The starting design is a 126-residue nanobody set against a mostly helical face of a DUF86 domain-containing protein. CDR3 makes nearly all the contacts, with some help from CDR2.

Target: MRDNKLYLKDILDAMSAIERFVEGVDFENFKNNDEKSSAVIKKFEIIGEAAKNIPEDIRQMYPDVPWKEMSMFRDKLVHFYFGMKYEIIWATIKDVIPQLKPVIRKILDDLEAGK

Starting nanobody: QVQLVESGGGLVQAGGSLRLSCAVSGRTFSSLSMGWFRQAPGKEREFVAGISSKGGSTYVADSAKGRFTISRDNAKNSVYLQMDSLKPEDTALYYCAAGELSSGIVLPLSIWYDYWGQGTQVTVSS

Predicted starting complex, target first:
Amino acid sequence: MRDNKLYLKDILDAMSAIERFVEGVDFENFKNNDEKSSAVIKKFEIIGEAAKNIPEDIRQMYPDVPWKEMSMFRDKLVHFYFGMKYEIIWATIKDVIPQLKPVIRKILDDLEAGK
Amino acid sequence: QVQLVESGGGLVQAGGSLRLSCAVSGRTFSSLSMGWFRQAPGKEREFVAGISSKGGSTYVADSAKGRFTISRDNAKNSVYLQMDSLKPEDTALYYCAAGELSSGIVLPLSIWYDYWGQGTQVTVSS
Repeated sequence: MRDNKLYLKDILDAMSAIERFVEGVDFENFKNNDEKSSAVIKKFEIIGEAAKNIPEDIRQMYPDVPWKEMSMFRDKLVHFYFGMKYEIIWATIKDVIPQLKPVIRKILDDLEAGK
Repeated sequence: QVQLVESGGGLVQAGGSLRLSCAVSGRTFSSLSMGWFRQAPGKEREFVAGISSKGGSTYVADSAKGRFTISRDNAKNSVYLQMDSLKPEDTALYYCAAGELSSGIVLPLSIWYDYWGQGTQVTVSS
């Protein structure tokens, strides 16, 4: 039960770190900055591993969250070569993180309130 | 196997409207997340709009926001794209796509959609 909250916090912290890493950065600078892009990829790996550790009963309580896709994202990236991988990562940062982060925050708040 | 058949494309003047339809067969429609993508000549396929399987949440790309509306009708196994205030830049082949996602949010990336239609052409004249 406490471990569940820690995994959710890990997801939120990783999402926030990704947002900070790309603040003020356009796609070309992201793609060409190996340090920054590698750091973002590492954060997505952390998100995926934390999502795998969320217990099934929590997943069933919040079935609208893409738990499976979060854990599969790294494996999906392996299917693409070079530039397409960076475009998928970038689109995920811009189009998915803003939608998902508030939902994960709400789940954590609900669990903290209902202890 | 899933079959997706788009219709409703055509030639329209700038500022006009079109409604695209996509009929879905071969799978339980209510369990599918649906999306519309488009590809103009010489450009990469891009996301236009999507609707989740659960709750019917929608997400529309910035280029179409405020002009395009996606909806679904589970009784007719169909998804629709209402396109208003059309611009010449909207000229493209429009594809219907489906994915077996359990998510309540739209994932606006082609990698999450496994089934694709043949496309319907939309041409917007200036």

Numbering is sequential along each chain, not by an antibody scheme. Binder residues S103 to I105 lie along the target loop containing D64 and P66, while L107 to W112 rest on the neighboring helices. All structures and binding effects here are computed, and confirming them would take experiments. Each variant is compared with its parent, the best design up to that point.

## Variant 1: L109V

In CDR3, L109 rests on target A91 and T92. With valine there, predicted binding is much stronger. V109 keeps both contacts and adds target I88, so the shorter, beta-branched side chain probably fits this helix better. The change is carried forward.

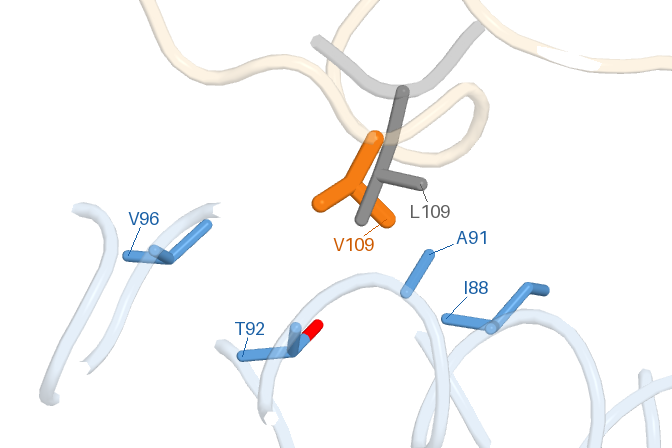
L109V beside target I88, A91, T92 and V96, with the old side chain gray, the new one orange and target residues blue. The close-ups each come from a single predicted structure, whose polar contacts are dashed; the text counts only contacts that most of the models share.

## Variant 2: S103I and P108N

In CDR3, S103 hydrogen-bonds to the backbone of target D64 and touches P66, while binder P108 lies against target D95. The pair of changes is predicted to be strongly deleterious, and no reliable binding arrangement emerges. Isoleucine cannot make serine's side-chain hydrogen bond, and losing proline may loosen CDR3; either could be responsible.

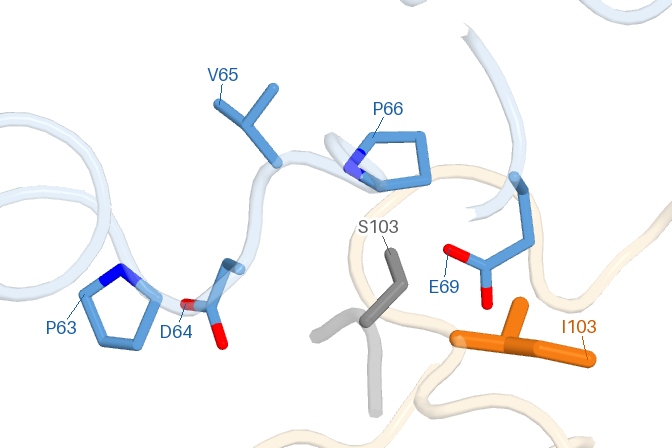
S103I beside target P63 to P66 and E69.

## Variant 3: G55L and S103G

G55 in CDR2 has no consistent partner, and S103 sits against target D64 and P66. Predicted binding is stronger, and this becomes the parent.

L55 only grazes target D64, and G103 brushes the target loop. Nearby, binder G104 gains a backbone hydrogen bond with target P63, and binder E100 and S102 engage target K68. Some contacts go, including the bond from binder Y59 to target D95. Glycine may let CDR3 settle closer, though the two changes cannot be separated here.

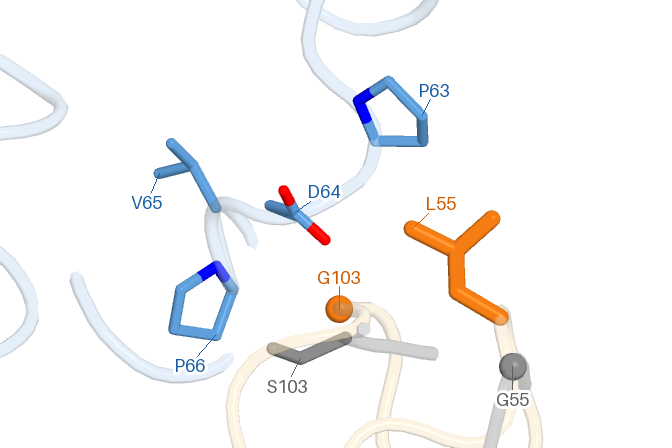
S103G and G55L with target P63 to P66.

## Variant 4: E100W and L101H

Early in CDR3, the E100 backbone bonds to target K68, and binder L101 touches target E69. Together the changes are predicted to be about neutral, so the parent stays. Both new rings merely skim target E69, which suggests that these side chains sit at the edge of the interface.

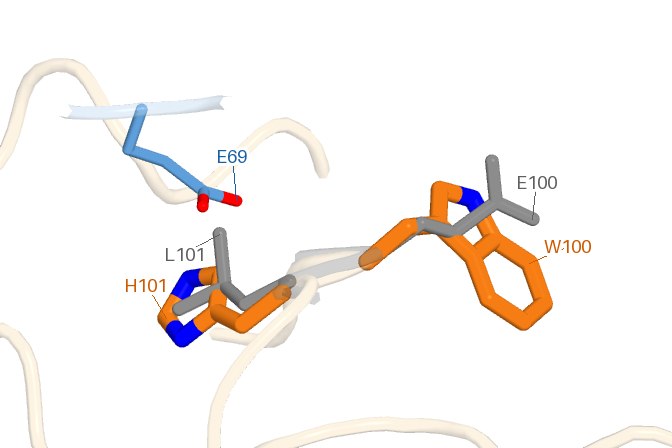
E100W and L101H near target E69.

## Variant 5: S57F

S57 in CDR2 makes glancing contact with target D64. Phenylalanine weakens predicted binding. The ring makes no firmer contact, and the backbone bond between binder G104 and target P63 disappears. A bulky nonpolar group is probably a poor neighbor for the aspartate.

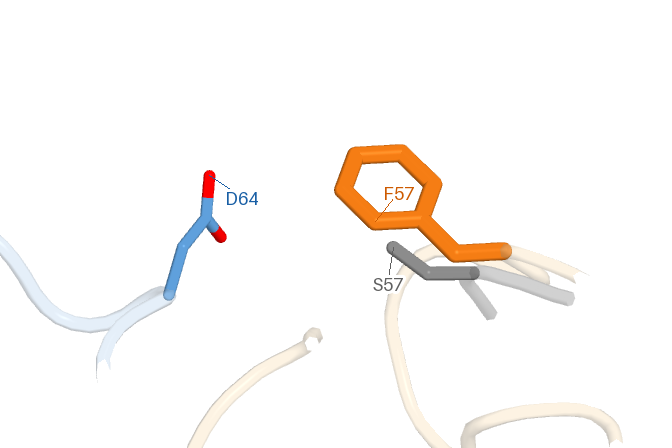
S57F near target D64.

## Variant 6: S110T

S110 in CDR3 only just reaches target I88. Predicted binding is essentially unchanged with threonine, and the change is not kept. T110 touches the same residue just as lightly, so its extra methyl group seems to find nothing useful to do.

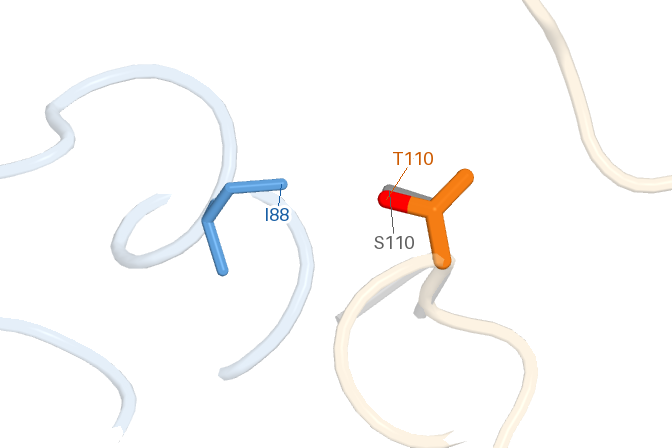
S110T near target I88.

## Variant 7: I111S

I111 in CDR3 nestles among target K76, F80 and I88. Serine makes predicted binding much weaker, and the nanobody can no longer be placed with confidence. A small polar group likely cannot cover a patch made of an aromatic ring, an isoleucine and the hydrocarbon stem of a lysine.

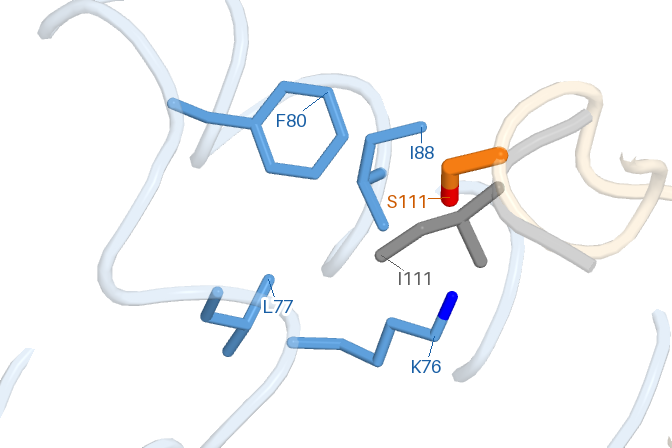
I111S overlaid on the parent's pose, with target K76, L77, F80 and I88.

## Variant 8: Y59Q and W112N

Y59 in CDR2 leans on target Q99, and W112 in CDR3 spans target E69, M72, F73 and K76. Replacing both is predicted to be highly deleterious, leaving no dependable model of the complex. Loss of tryptophan's broad ring is the likelier cause, given how much surface it covers, but neither change is tested alone.

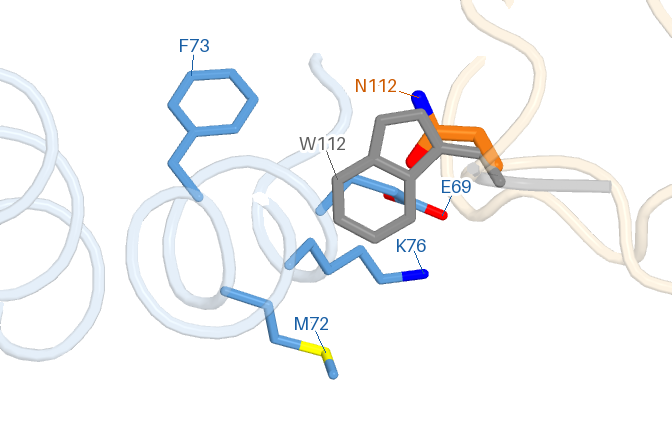
W112N with target E69, M72, F73 and K76.

## Variant 9: Y59R and I105L

Binder Y59 and I105 both touch target Q99, and I105 also lies against target D64, sharing a backbone hydrogen bond with it. The predicted effect is roughly neutral, and the parent is retained.

R59 bonds to the backbone of target D95. L105 keeps the backbone bond and the contact with target Q99, while binder I111 loses target F80. The gains and losses may simply balance.

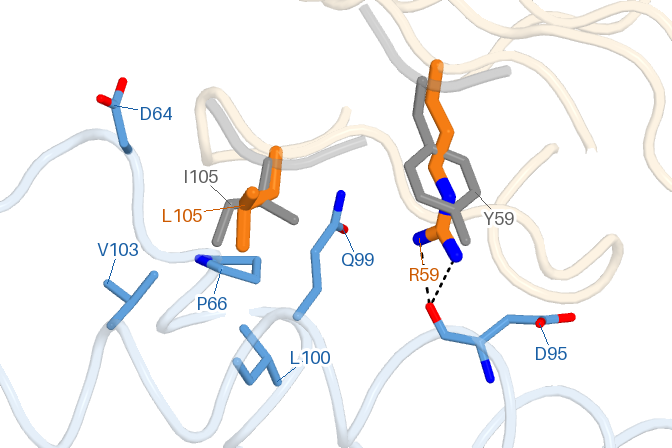
I105L and Y59R with target D64, P66, D95, Q99 and L100.

## Variant 10: V106Y and P108N

In the middle of CDR3, the V106 backbone bonds to target Q99, and P108 rests on target D95. Predicted binding is much weaker, with no trustworthy pose to inspect. Both variants containing P108N fare this way, hinting that proline's rigidity matters, although each carries a second change.

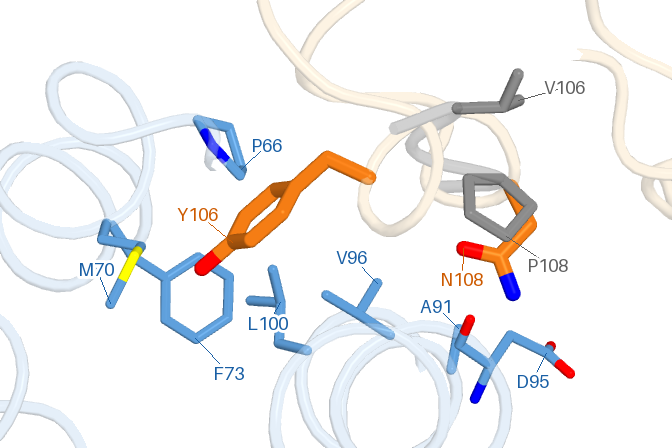
V106Y and P108N overlaid on the parent's pose, with target residues including P66, F73, D95 and V96.

## Variant 11: V109T

Binder V109 sits against target I88 and A91, and threonine swaps one of its methyl groups for a hydroxyl. This is predicted to be deleterious. T109 keeps target A91 but loses I88, and binder I111 slips off target F80. Since the shape is nearly the same, the site appears to prefer a fully nonpolar side chain.

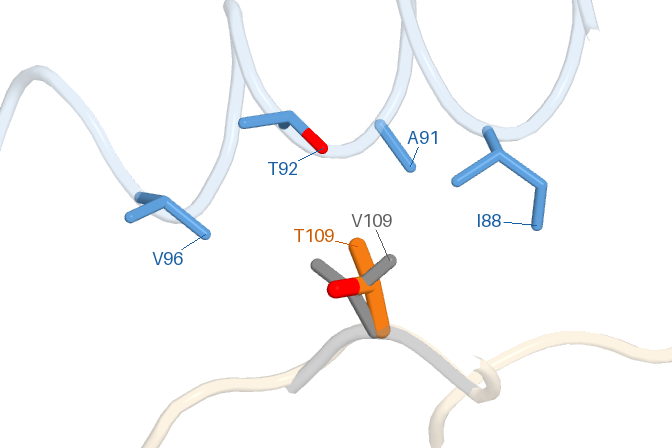
V109T with target I88, A91, T92 and V96.

## Variant 12: G103L and V106Y

Binder G103 skims target P63 to P66 and E69, and binder V106 bonds through its backbone to target Q99. Enlarging both gives much weaker predicted binding.

The nanobody shifts position. Y106 meets target P66, E69 and V96, but L103 finds no stable partner, and binder E100 and S102 lose their contacts with target K68. The added bulk may push CDR3 out of its seat at a cost that the new packing does not repay.

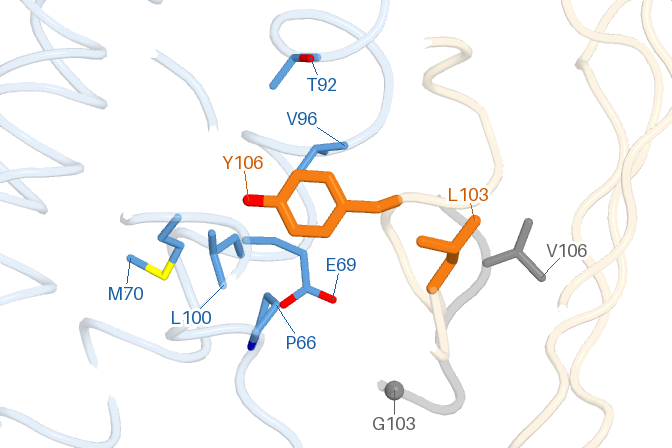
V106Y and G103L with the parent overlaid on the variant's pose, near target residues including P66, E69 and V96.

## Variant 13: Y59R and G103Y

Binder Y59 contacts target Q99, and G103 lies lightly along the target loop. Predicted binding falls sharply, and the placement of the nanobody becomes uncertain. Y59R is tolerated alongside I105L in variant 9, so suspicion falls on the new tyrosine, which probably lacks room.

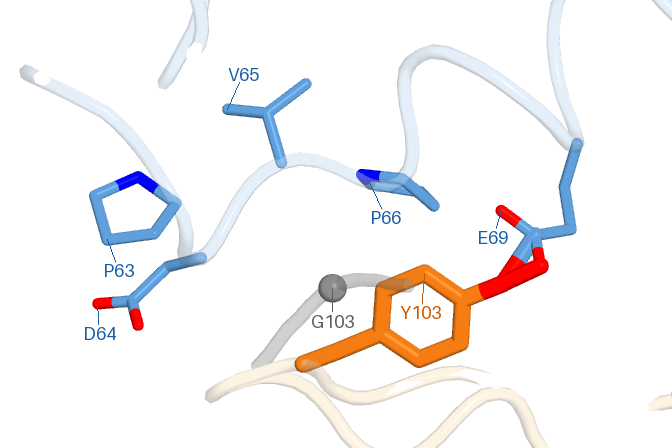
G103Y beside target P63 to P66 and E69.

## Variant 14: S57R and I105M

Binder S57 grazes target D64, while binder I105 touches target D64 and Q99 and shares a backbone bond with the former. The combination is predicted to be beneficial and becomes the parent.

R57 forms a salt bridge with target D64. M105 keeps the backbone bond and lies across target P66, Q99 and L100. Binder L55 also gains target P63, though binder E100 loses its bond to target K68. Charge pairing and methionine's flexible reach are both plausible contributors, and their shares are unknown.

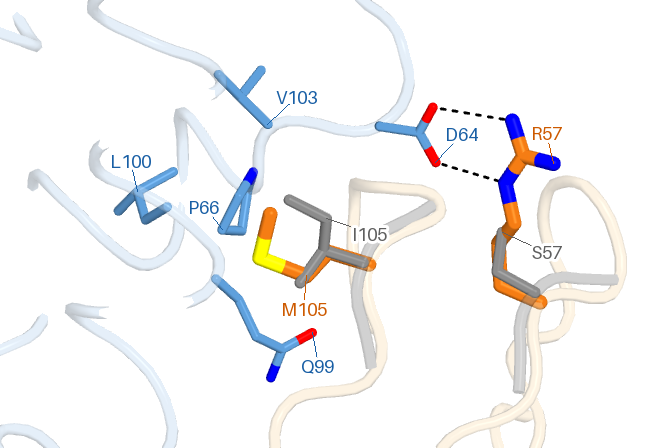
I105M and S57R with target D64, P66, Q99, L100 and V103.

## Variant 15: S102F and L107F

In CDR3, S102 touches target K68 and hydrogen-bonds to E69 through both backbone and side chain. Binder L107 sits among target P66, E69 and V96. With two phenylalanines, predicted binding is much weaker.

The complex rearranges: F102 takes over the patch that L107 occupied, F107 lies on target D95 and V96, and binder Y59 leaves target Q99. The parent's arrangement apparently cannot hold both rings.

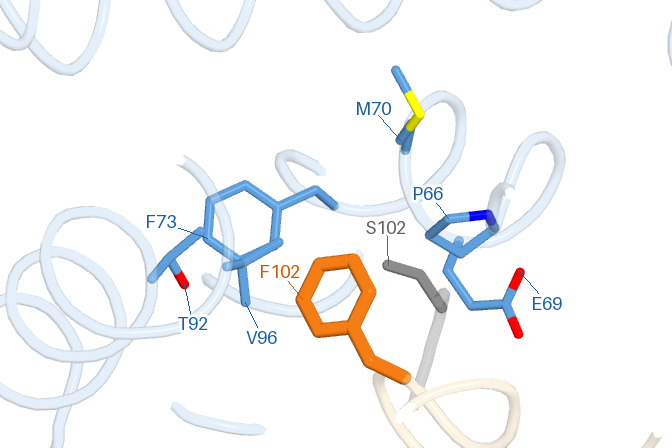
S102F with the parent overlaid on the variant's pose, near target residues including P66, E69, F73 and V96.

## Variant 16: S102Y

Here binder S102, the partner of target K68 and E69, is changed alone. Predicted binding is weaker. Y102 keeps the contact with target K68 and the backbone bond to E69, but the side-chain hydrogen bond is gone. Tyrosine's hydroxyl probably sits too far out to replace serine's.

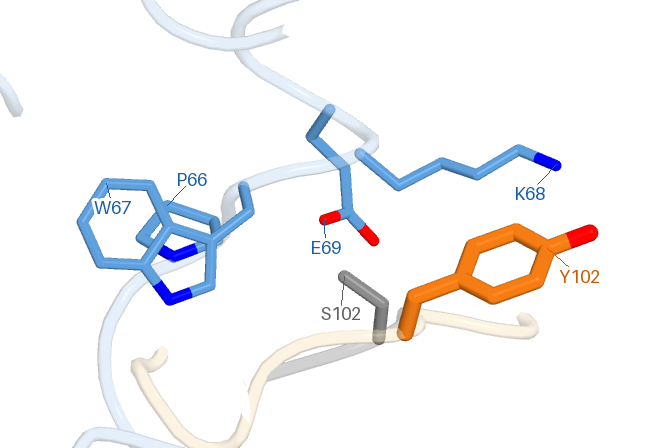
S102Y with target P66, W67, K68 and E69.

## Variant 17: G103S and V109L

Binder G103 brushes the target loop, and V109 touches target I88 and A91. Restoring both starting residues is predicted to be strongly deleterious.

S103 and L109 recover their original contacts, but binder G104 loses a backbone bond with target D64, and binder I111 loses target K76. The result agrees with variant 1 on valine, without showing how much the glycine adds.

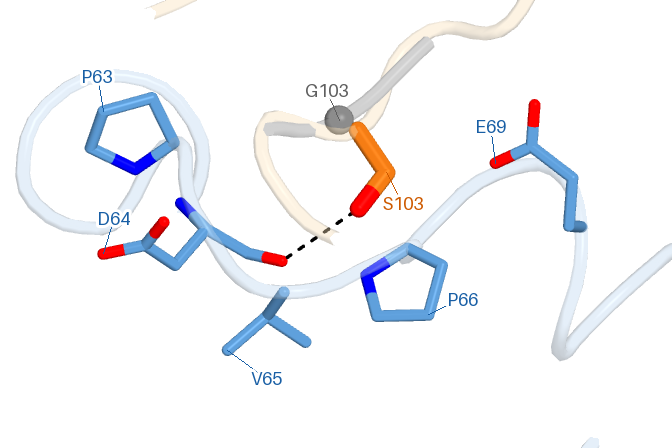
G103S beside target P63 to P66 and E69.

## Variant 18: L107Y and I111W

Binder L107 contacts target P66, E69 and V96, and binder I111 contacts target F73, K76, F80 and I88. The larger aromatics leave predicted binding much weaker.

W111 keeps its neighbors and adds a hydrogen bond to target T92, but Y107 retains only target P66, and binder L55, Y59 and S102 all lose contacts. Extra bulk at one or both sites may lever the rest of the interface apart.

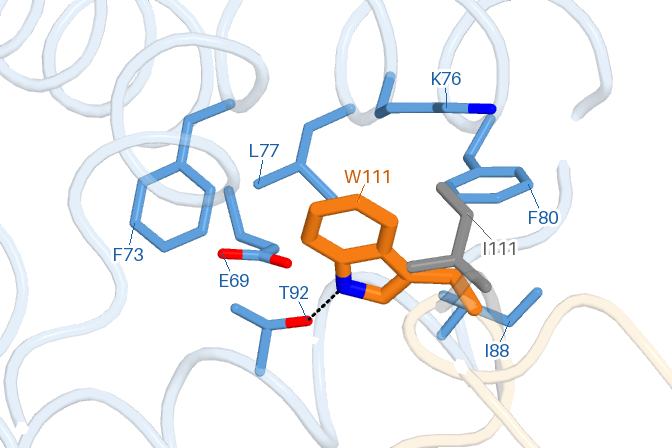
I111W with target residues including F73, K76, F80, I88 and T92.

## What the predictions favor

The best design is variant 14, which carries G55L, S57R, S103G, I105M and L109V. Its interface is modelled with confidence, and its predicted binding is much stronger than that of the starting design.

Final nanobody: QVQLVESGGGLVQAGGSLRLSCAVSGRTFSSLSMGWFRQAPGKEREFVAGISSKLGRTYVADSAKGRFTISRDNAKNSVYLQMDSLKPEDTALYYCAAGELSGGMVLPVSIWYDYWGQGTQVTVSS

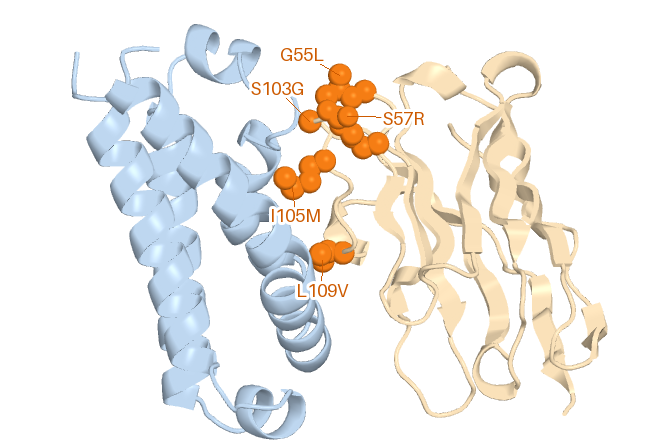
The final complex, with the target pale blue, the binder pale orange and side chains that differ from the start as orange spheres.

On the target's helices, the predictions favor a closely fitted nonpolar surface built from binder L107, P108, V109, I111 and W112. The evidence is clearest at 109, where valine does better than leucine or threonine, and at 111, where serine cannot replace isoleucine.

Along the target's P63 to E69 stretch, they favor small binder residues and backbone hydrogen bonds: serine at 102 and glycines at 103 and 104, followed by a flexible nonpolar side chain at 105. The best design also pairs charges, binder R57 with target D64 and binder D114 with target K76. Binder positions 100, 101 and 110 tolerate the changes tried.

The things to avoid are aromatic rings at binder 57 and 102 and polar side chains at 109 and 111. On the less direct evidence of paired changes, the predictions also disfavor added bulk at 103, 106 or 107 and the loss of P108 or W112.